User: The target is a phage head-tail joining protein from Pseudovibrio.

Target sequence: MRAGWLRNKVQVEREMQTPDGAGGVSVEWQIIAAIRGELRMSKGKEVVSSGQIEASAMGTVSLRYSTVTASITEADRVVVDGIPMNIRSVRDPEGRKRRIELIVERGVAQ

Starting nanobody, numbered sequentially: EVQLVESGGGLVQAGGFLRLSCELRGSTLGDYAMAWFRQAPGKEREFVAGMNEVTIQASFVKGRFTISRDNAKSTVYLQMSSLKPEDTAIYFCARGESDGLTPIAGRFAYWGRGTQVTVSS

A model of the two together, with the target as the first chain:
Amino acid sequence: MRAGWLRNKVQVEREMQTPDGAGGVSVEWQIIAAIRGELRMSKGKEVVSSGQIEASAMGTVSLRYSTVTASITEADRVVVDGIPMNIRSVRDPEGRKRRIELIVERGVAQ
Amino acid sequence: EVQLVESGGGLVQAGGFLRLSCELRGSTLGDYAMAWFRQAPGKEREFVAGMNEVTIQASFVKGRFTISRDNAKSTVYLQMSSLKPEDTAIYFCARGESDGLTPIAGRFAYWGRGTQVTVSS
Repeated sequence: MRAGWLRNKVQVEREMQTPDGAGGVSVEWQIIAAIRGELRMSKGKEVVSSGQIEASAMGTVSLRYSTVTASITEADRVVVDGIPMNIRSVRDPEGRKRRIELIVERGVAQ
Repeated sequence: EVQLVESGGGLVQAGGFLRLSCELRGSTLGDYAMAWFRQAPGKEREFVAGMNEVTIQASFVKGRFTISRDNAKSTVYLQMSSLKPEDTAIYFCARGESDGLTPIAGRFAYWGRGTQVTVSS
């Protein structure tokens, strides 16, 4: 039985454009929330390639619902306990505004 | 028993600077998320800047304000520069329920009474 508390450190990052002072824009990742959440990696699939073995590439990150976490999209990214992950889908289970679930994948360049 | 006391507000000309202070009494800063919010007349309270181990600033700040802390003094600061008349507001210090930083007023449990910042054109 889980202890019932969220233990993973989750930074939510969003790509933002800022003027560069020369008439163009620079694109920067900015932290939009830094909160506790829960990461659960998917069971069962290990992907083996040329000496680079990973236990699982996919997982689910659960965050407490807020207007900030509800604004997360697949264009955002997360860093979970220092591990960067891409967001593949975002959902509010049953529309209850209790938590936001992110389907995430590690090890993919973005 | 936990109390937040802001200071450092005042009247300043546009383009000027101020440093706001927020002393936390009755507790240490610890790992709690700390933040500054502001409220102009007739408007809702809005997030300005906050920190835990990282910092977050509202988009309207555009790098003009820096939040920092001094753990030995249990004090959080907001260094404000390039002030604009639009920055005129009461500035509030707040402490979160935990170490999580979500830039939303409802995630903060303790509030100071605020300090007035007035920026003249």

Reply: All structures and outcomes here are computed, not measured, with each effect drawn from comparing predicted interfaces.

User: What does R107E do in the binder's CDR3?

Reply: Arg107 lies against the target's Arg64, pairing two positive charges. Predicted affinity rises, and this design becomes the parent. Glu107 only grazes target Ser66, so the gain probably comes from relieving repulsion.

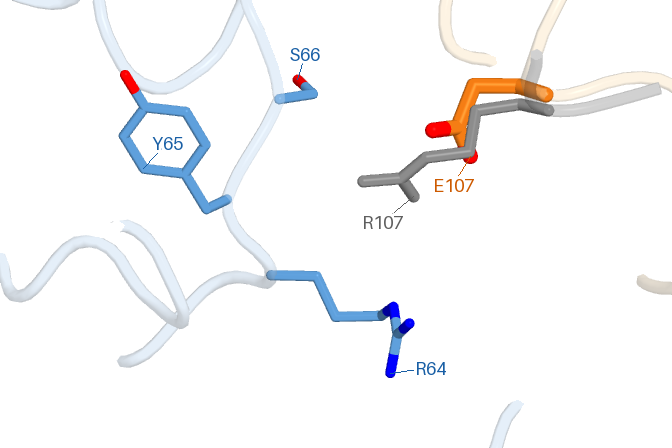
R107E near target Arg64, Tyr65 and Ser66, with the old side chain gray, the new one orange and target residues blue. Dashes in these pictures mark polar contacts in a single prediction; some don't hold up in repeat predictions, and the text doesn't count them.

User: What about E97Q/T102I, in the same loop?

Reply: Glu97 has no steady target contact, while Thr102 rests on target Val68. The design scores above the parent, and both edits carry forward. Gln97 also lacks a partner, but Ile102 reaches target Ile35 as well as Val68. Better hydrophobic packing is plausible, though neither edit is tested alone.

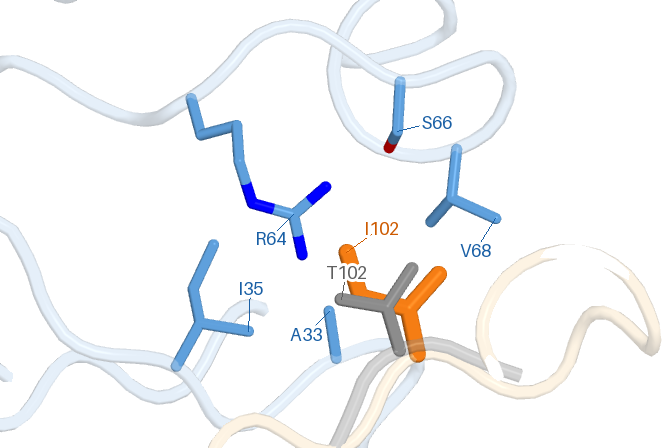
T102I beside target Ile35 and Val68.

User: And D31N, in CDR1?

Reply: Asp31 makes no lasting contact with the target. The predicted effect is negative. Asn31 makes none either, but binder Asp99 switches its salt bridge from target Arg36 to Arg64, among other shifts. No direct contact explains the loss.

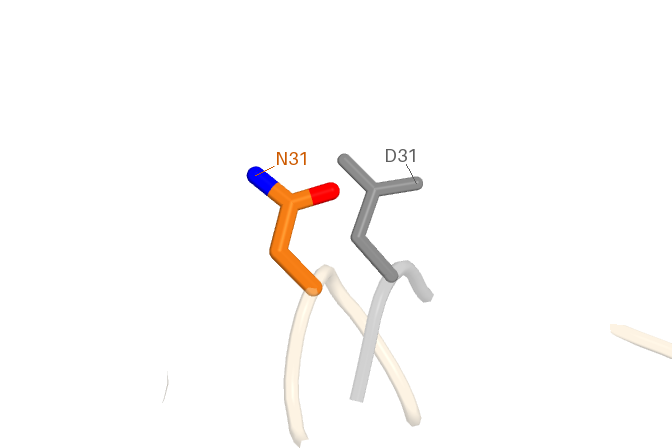
D31N, with no target residue close enough to draw.

User: How does L101W fare?

Reply: Leu101 in CDR3 forms a backbone-to-backbone hydrogen bond with target Ala34. The design ranks far lower than the parent. No reliable pose emerges; perhaps tryptophan's shape fits poorly where the backbones meet.

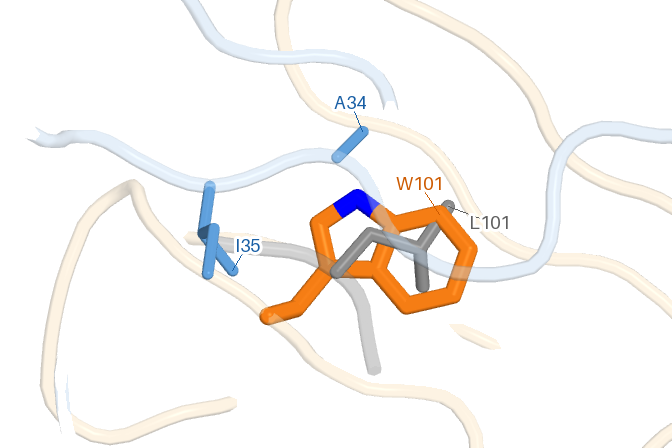
L101W beside target Ala34 and Ile35.

User: What happens with E53S, in CDR2?

Reply: Glu53 lies along target Lys9 and forms a salt bridge with it. Predicted affinity falls sharply. The binder cannot be placed with confidence, possibly because short, neutral serine supplies neither the reach nor the charge.

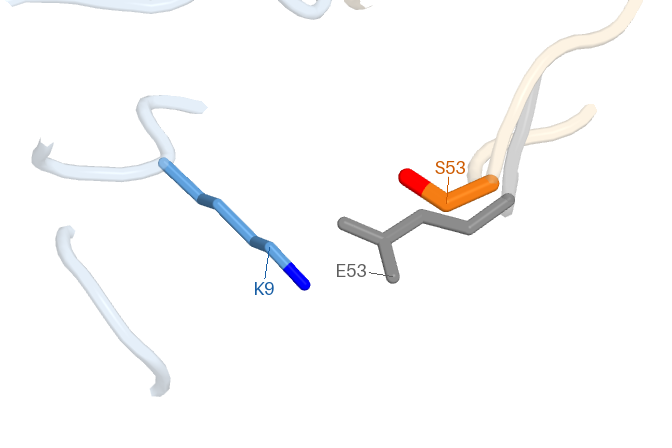
E53S near target Lys9, with the variant laid onto the parent's pose.

User: And N52L/I102E?

Reply: Asn52 in CDR2 hydrogen-bonds to the backbone of target Ala34, and Ile102 covers target Ile35 and Val68. The pair is predicted to destabilize the complex greatly. Leu52 loses its contact. Glu102 keeps Ile35 and trades Val68 for bonds to target Arg64 and Ser66, while binder Asp99 loses its salt bridge. The new polar contacts apparently cannot compensate, but either edit could be responsible.

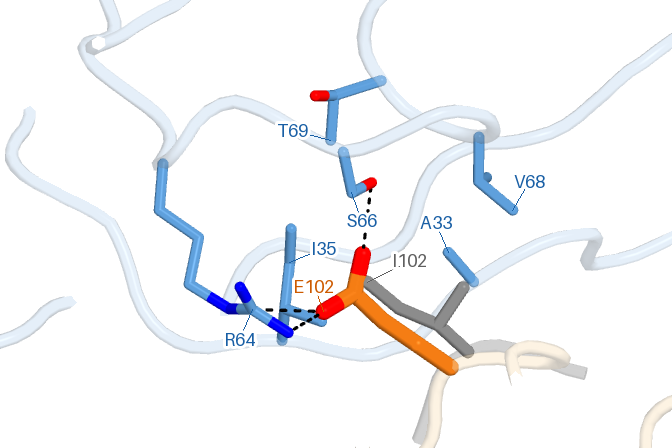
I102E among target Ile35, Arg64, Ser66 and Val68.

User: What does L101V do?

Reply: Leu101 supplies the backbone bond to target Ala34. This design scores far below the parent. Val101 keeps the bond, but CDR2 loses some packing against target Ile31 and Ile32, and target Arg36 pairs with binder Glu53 instead of Asp99. Taken with tryptophan, this suggests that leucine's particular shape helps seat the loops.

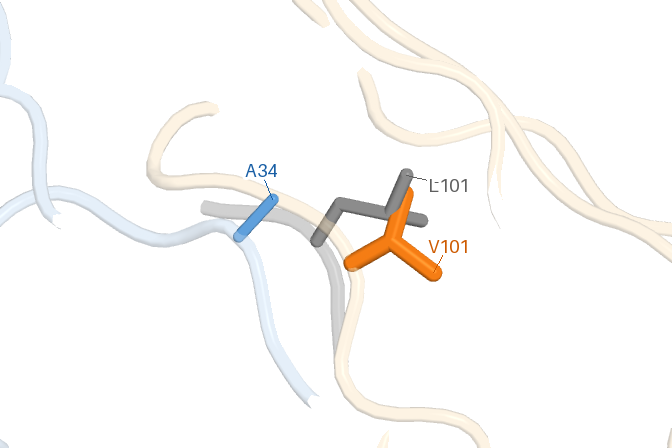
L101V beside target Ala34.

User: How about D99Q/I104E, in CDR3?

Reply: Asp99 forms a salt bridge with target Arg36, and Ile104 brushes target Thr67 and Val68. The predicted effect is strongly negative. Gln99 holds Arg36 only through the backbone, while Glu104 lies against both helix residues and hydrogen-bonds to Thr67. Removing the charge at 99 or adding one beside a valine could each be costly.

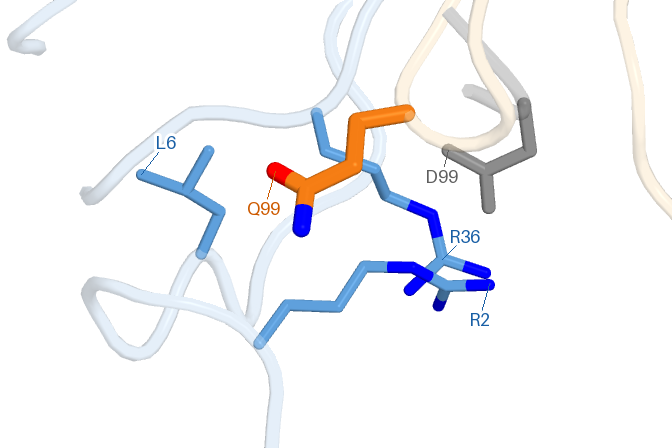
D99Q near target Arg2, Leu6 and Arg36, with the parent laid onto the new pose.

User: And G100D/I104G?

Reply: Both CDR3 residues touch the target lightly, Gly100 at Ala34 and Ile35, and Ile104 at Thr67 and Val68. The design ranks about level with the parent, which stays. Asp100 meets target Ile35, hydrogen-bonds to the Arg36 backbone and pairs with Arg64, whereas Gly104 loses contact. A gain and a loss may be cancelling.

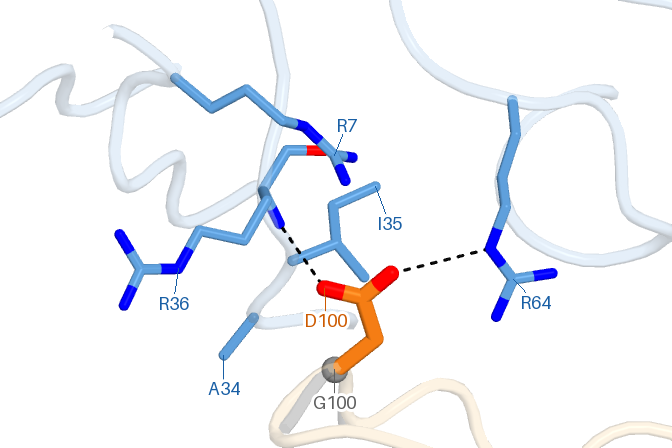
G100D among target Ile35, Arg36 and Arg64.

User: What comes of D99L/P103V?

Reply: Asp99 pairs with target Arg36, and Pro103, further along CDR3, skims target Ile32. Predicted affinity falls steeply, and there is no dependable pose. The cause could be the missing charge, the loss of proline's rigidity, or both.

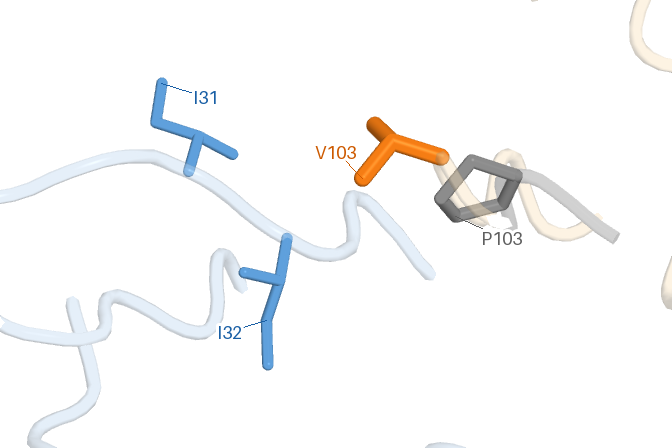
P103V near target Ile31 and Ile32.

User: What about I104D?

Reply: Ile104 sits lightly against target Thr67 and Val68. The design ranks far lower. Asp104 leaves both and just grazes target Ser66. A short, charged side chain probably pays to shed water here and gains little in return.

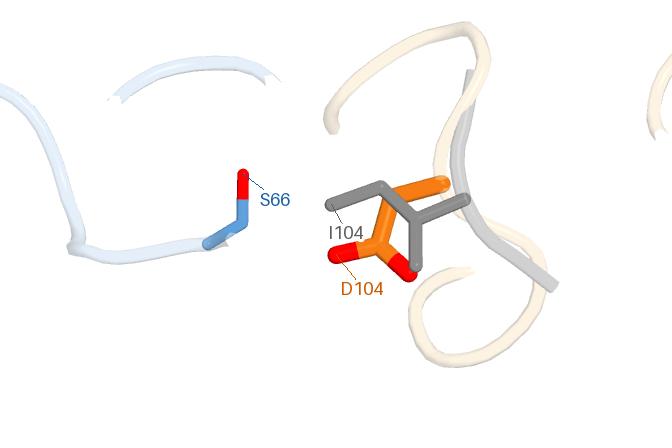
I104D near target Ser66, with the parent laid onto the new pose.

User: And G100V?

Reply: Gly100 is in slight contact with target Ala34 and Ile35. The edit is predicted to destabilize the complex severely. Val100 only brushes those residues and target Arg64, and binder Asn52 loses its bond to Ala34. Branched, nonpolar valine may disturb the local fit while offering the arginine no partner.

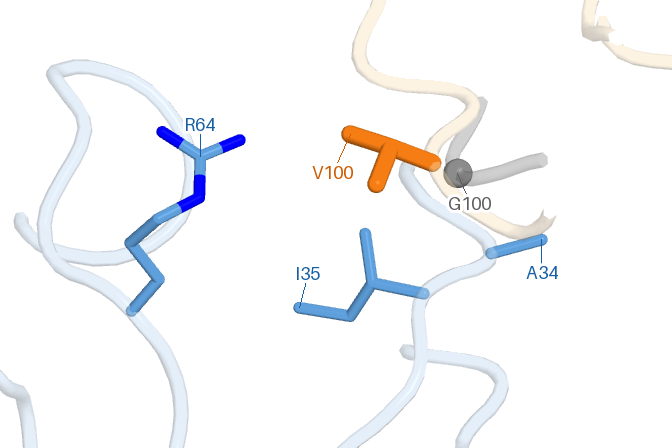
G100V beside target Ala34, Ile35 and Arg64.

User: How does I56V do?

Reply: Ile56 in CDR2 lies across Ile31, Ile32 and Ala33 on a target strand. The design scores far below the parent, and its pose is uncertain. Valine is only one carbon smaller, suggesting that this hydrophobic patch needs isoleucine's full reach.

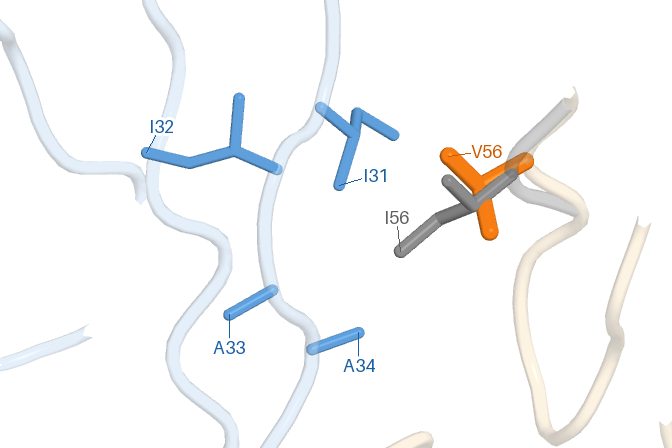
I56V near target Ile31, Ile32 and Ala33, with the variant laid onto the parent's pose.

User: What does D99K do?

Reply: Asp99 is the charge partner of target Arg36. The predicted effect is heavily negative, with no trustworthy pose. Lysine would likely repel the arginine, and every design replacing this aspartate is consistent with a need for negative charge.

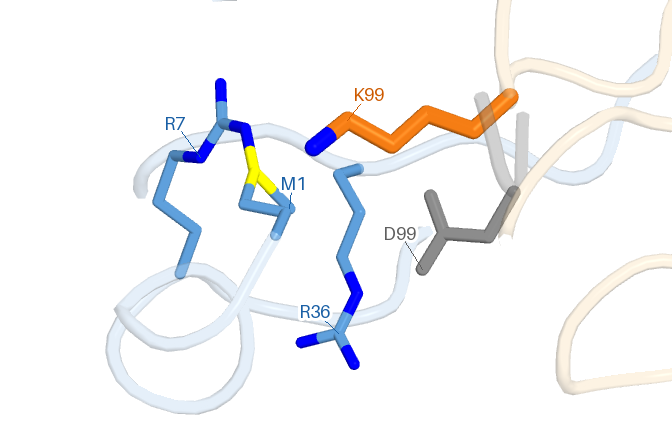
D99K near target Met1, Arg7 and Arg36.

User: And E53D/V54I?

Reply: In CDR2, Glu53 leans on and pairs with target Lys9, while Val54 rests on target Ile31. The design ranks lower. Asp53 keeps the salt bridge without the packing, Ile54 adds target Gln11 and Ala34, and binder Ile56 slips off target Ile32. Either the shorter acid or its bulkier neighbour may shift the loop.

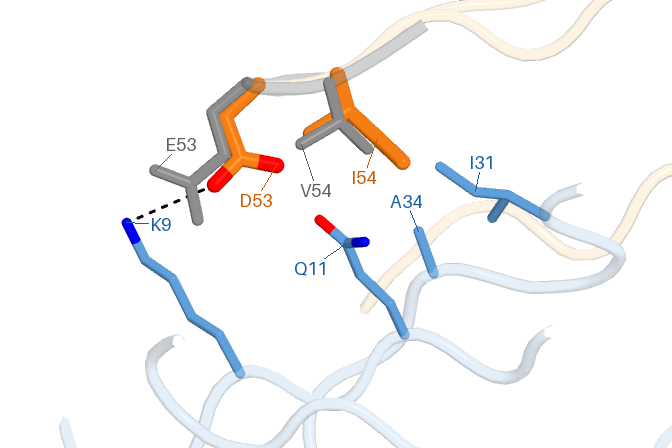
E53D/V54I beside target Lys9, Gln11, Ile31 and Ala34.

User: What about G100D alone?

Reply: Gly100 only skims target Ala34 and Ile35. Predicted affinity rises, making this the new parent. Asp100 again meets target Ile35, bonds to the Arg36 backbone and forms a salt bridge with Arg64, which likely explains the gain. The comparison implies that I104G offset this benefit earlier.

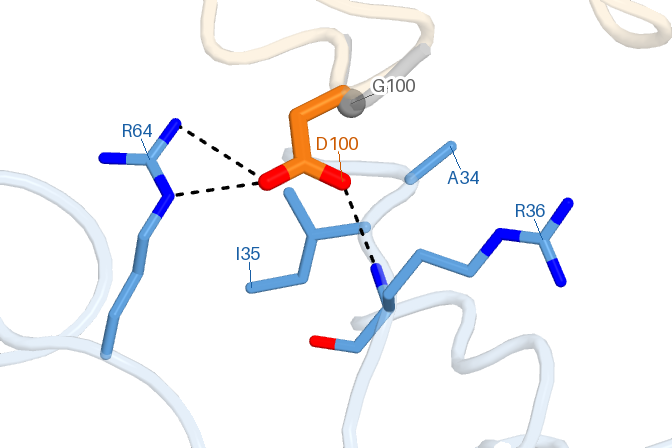
G100D beside target Ala34, Ile35, Arg36 and Arg64.

User: Which design ranks highest overall?

Reply: The one carrying E97Q/G100D/T102I/R107E, which scores far above the start and has a confidently predicted interface.

Its sequence: EVQLVESGGGLVQAGGFLRLSCELRGSTLGDYAMAWFRQAPGKEREFVAGMNEVTIQASFVKGRFTISRDNAKSTVYLQMSSLKPEDTAIYFCARGQSDDLIPIAGEFAYWGRGTQVTVSS

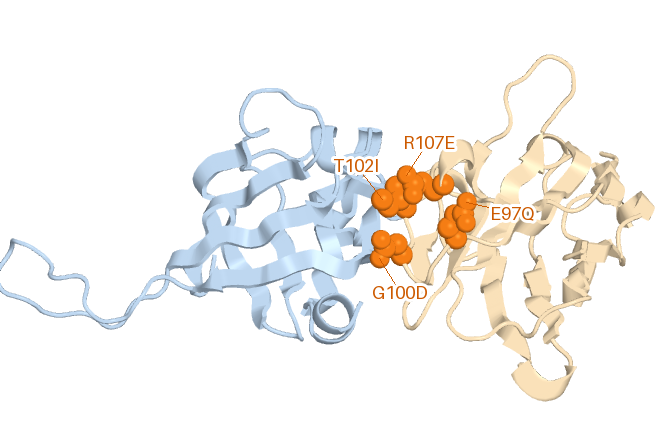
The whole final complex, with the target pale blue, the binder pale orange and side chains that differ from the start as orange spheres.

User: What does this target want from a binder?

Reply: The predictions favor acids facing its basic residues: binder Glu53 at target Lys9, Asp99 at Arg36, and both Asp100 and Glu107 at Arg64, all salt-bridged in the best design.

They also favor nonpolar cover for its hydrophobic surface. Binder Val54, Ile56 and Pro103 lie over the target's strand from Ile31 to Ala33, Ile102 spans target Ile35 and Val68, and Ile104 meets target Thr67 and Val68. Binder Asn52 and the Leu101 backbone hydrogen-bond to the target's backbone at Ala34.

On the binder, the predictions argue against positive charge at 99 or 107, serine at 53, aspartate at 104, valine at 100, and resizing Ile56 or Leu101. Extra contacts alone are no assurance, since several designs add them and still rank lower.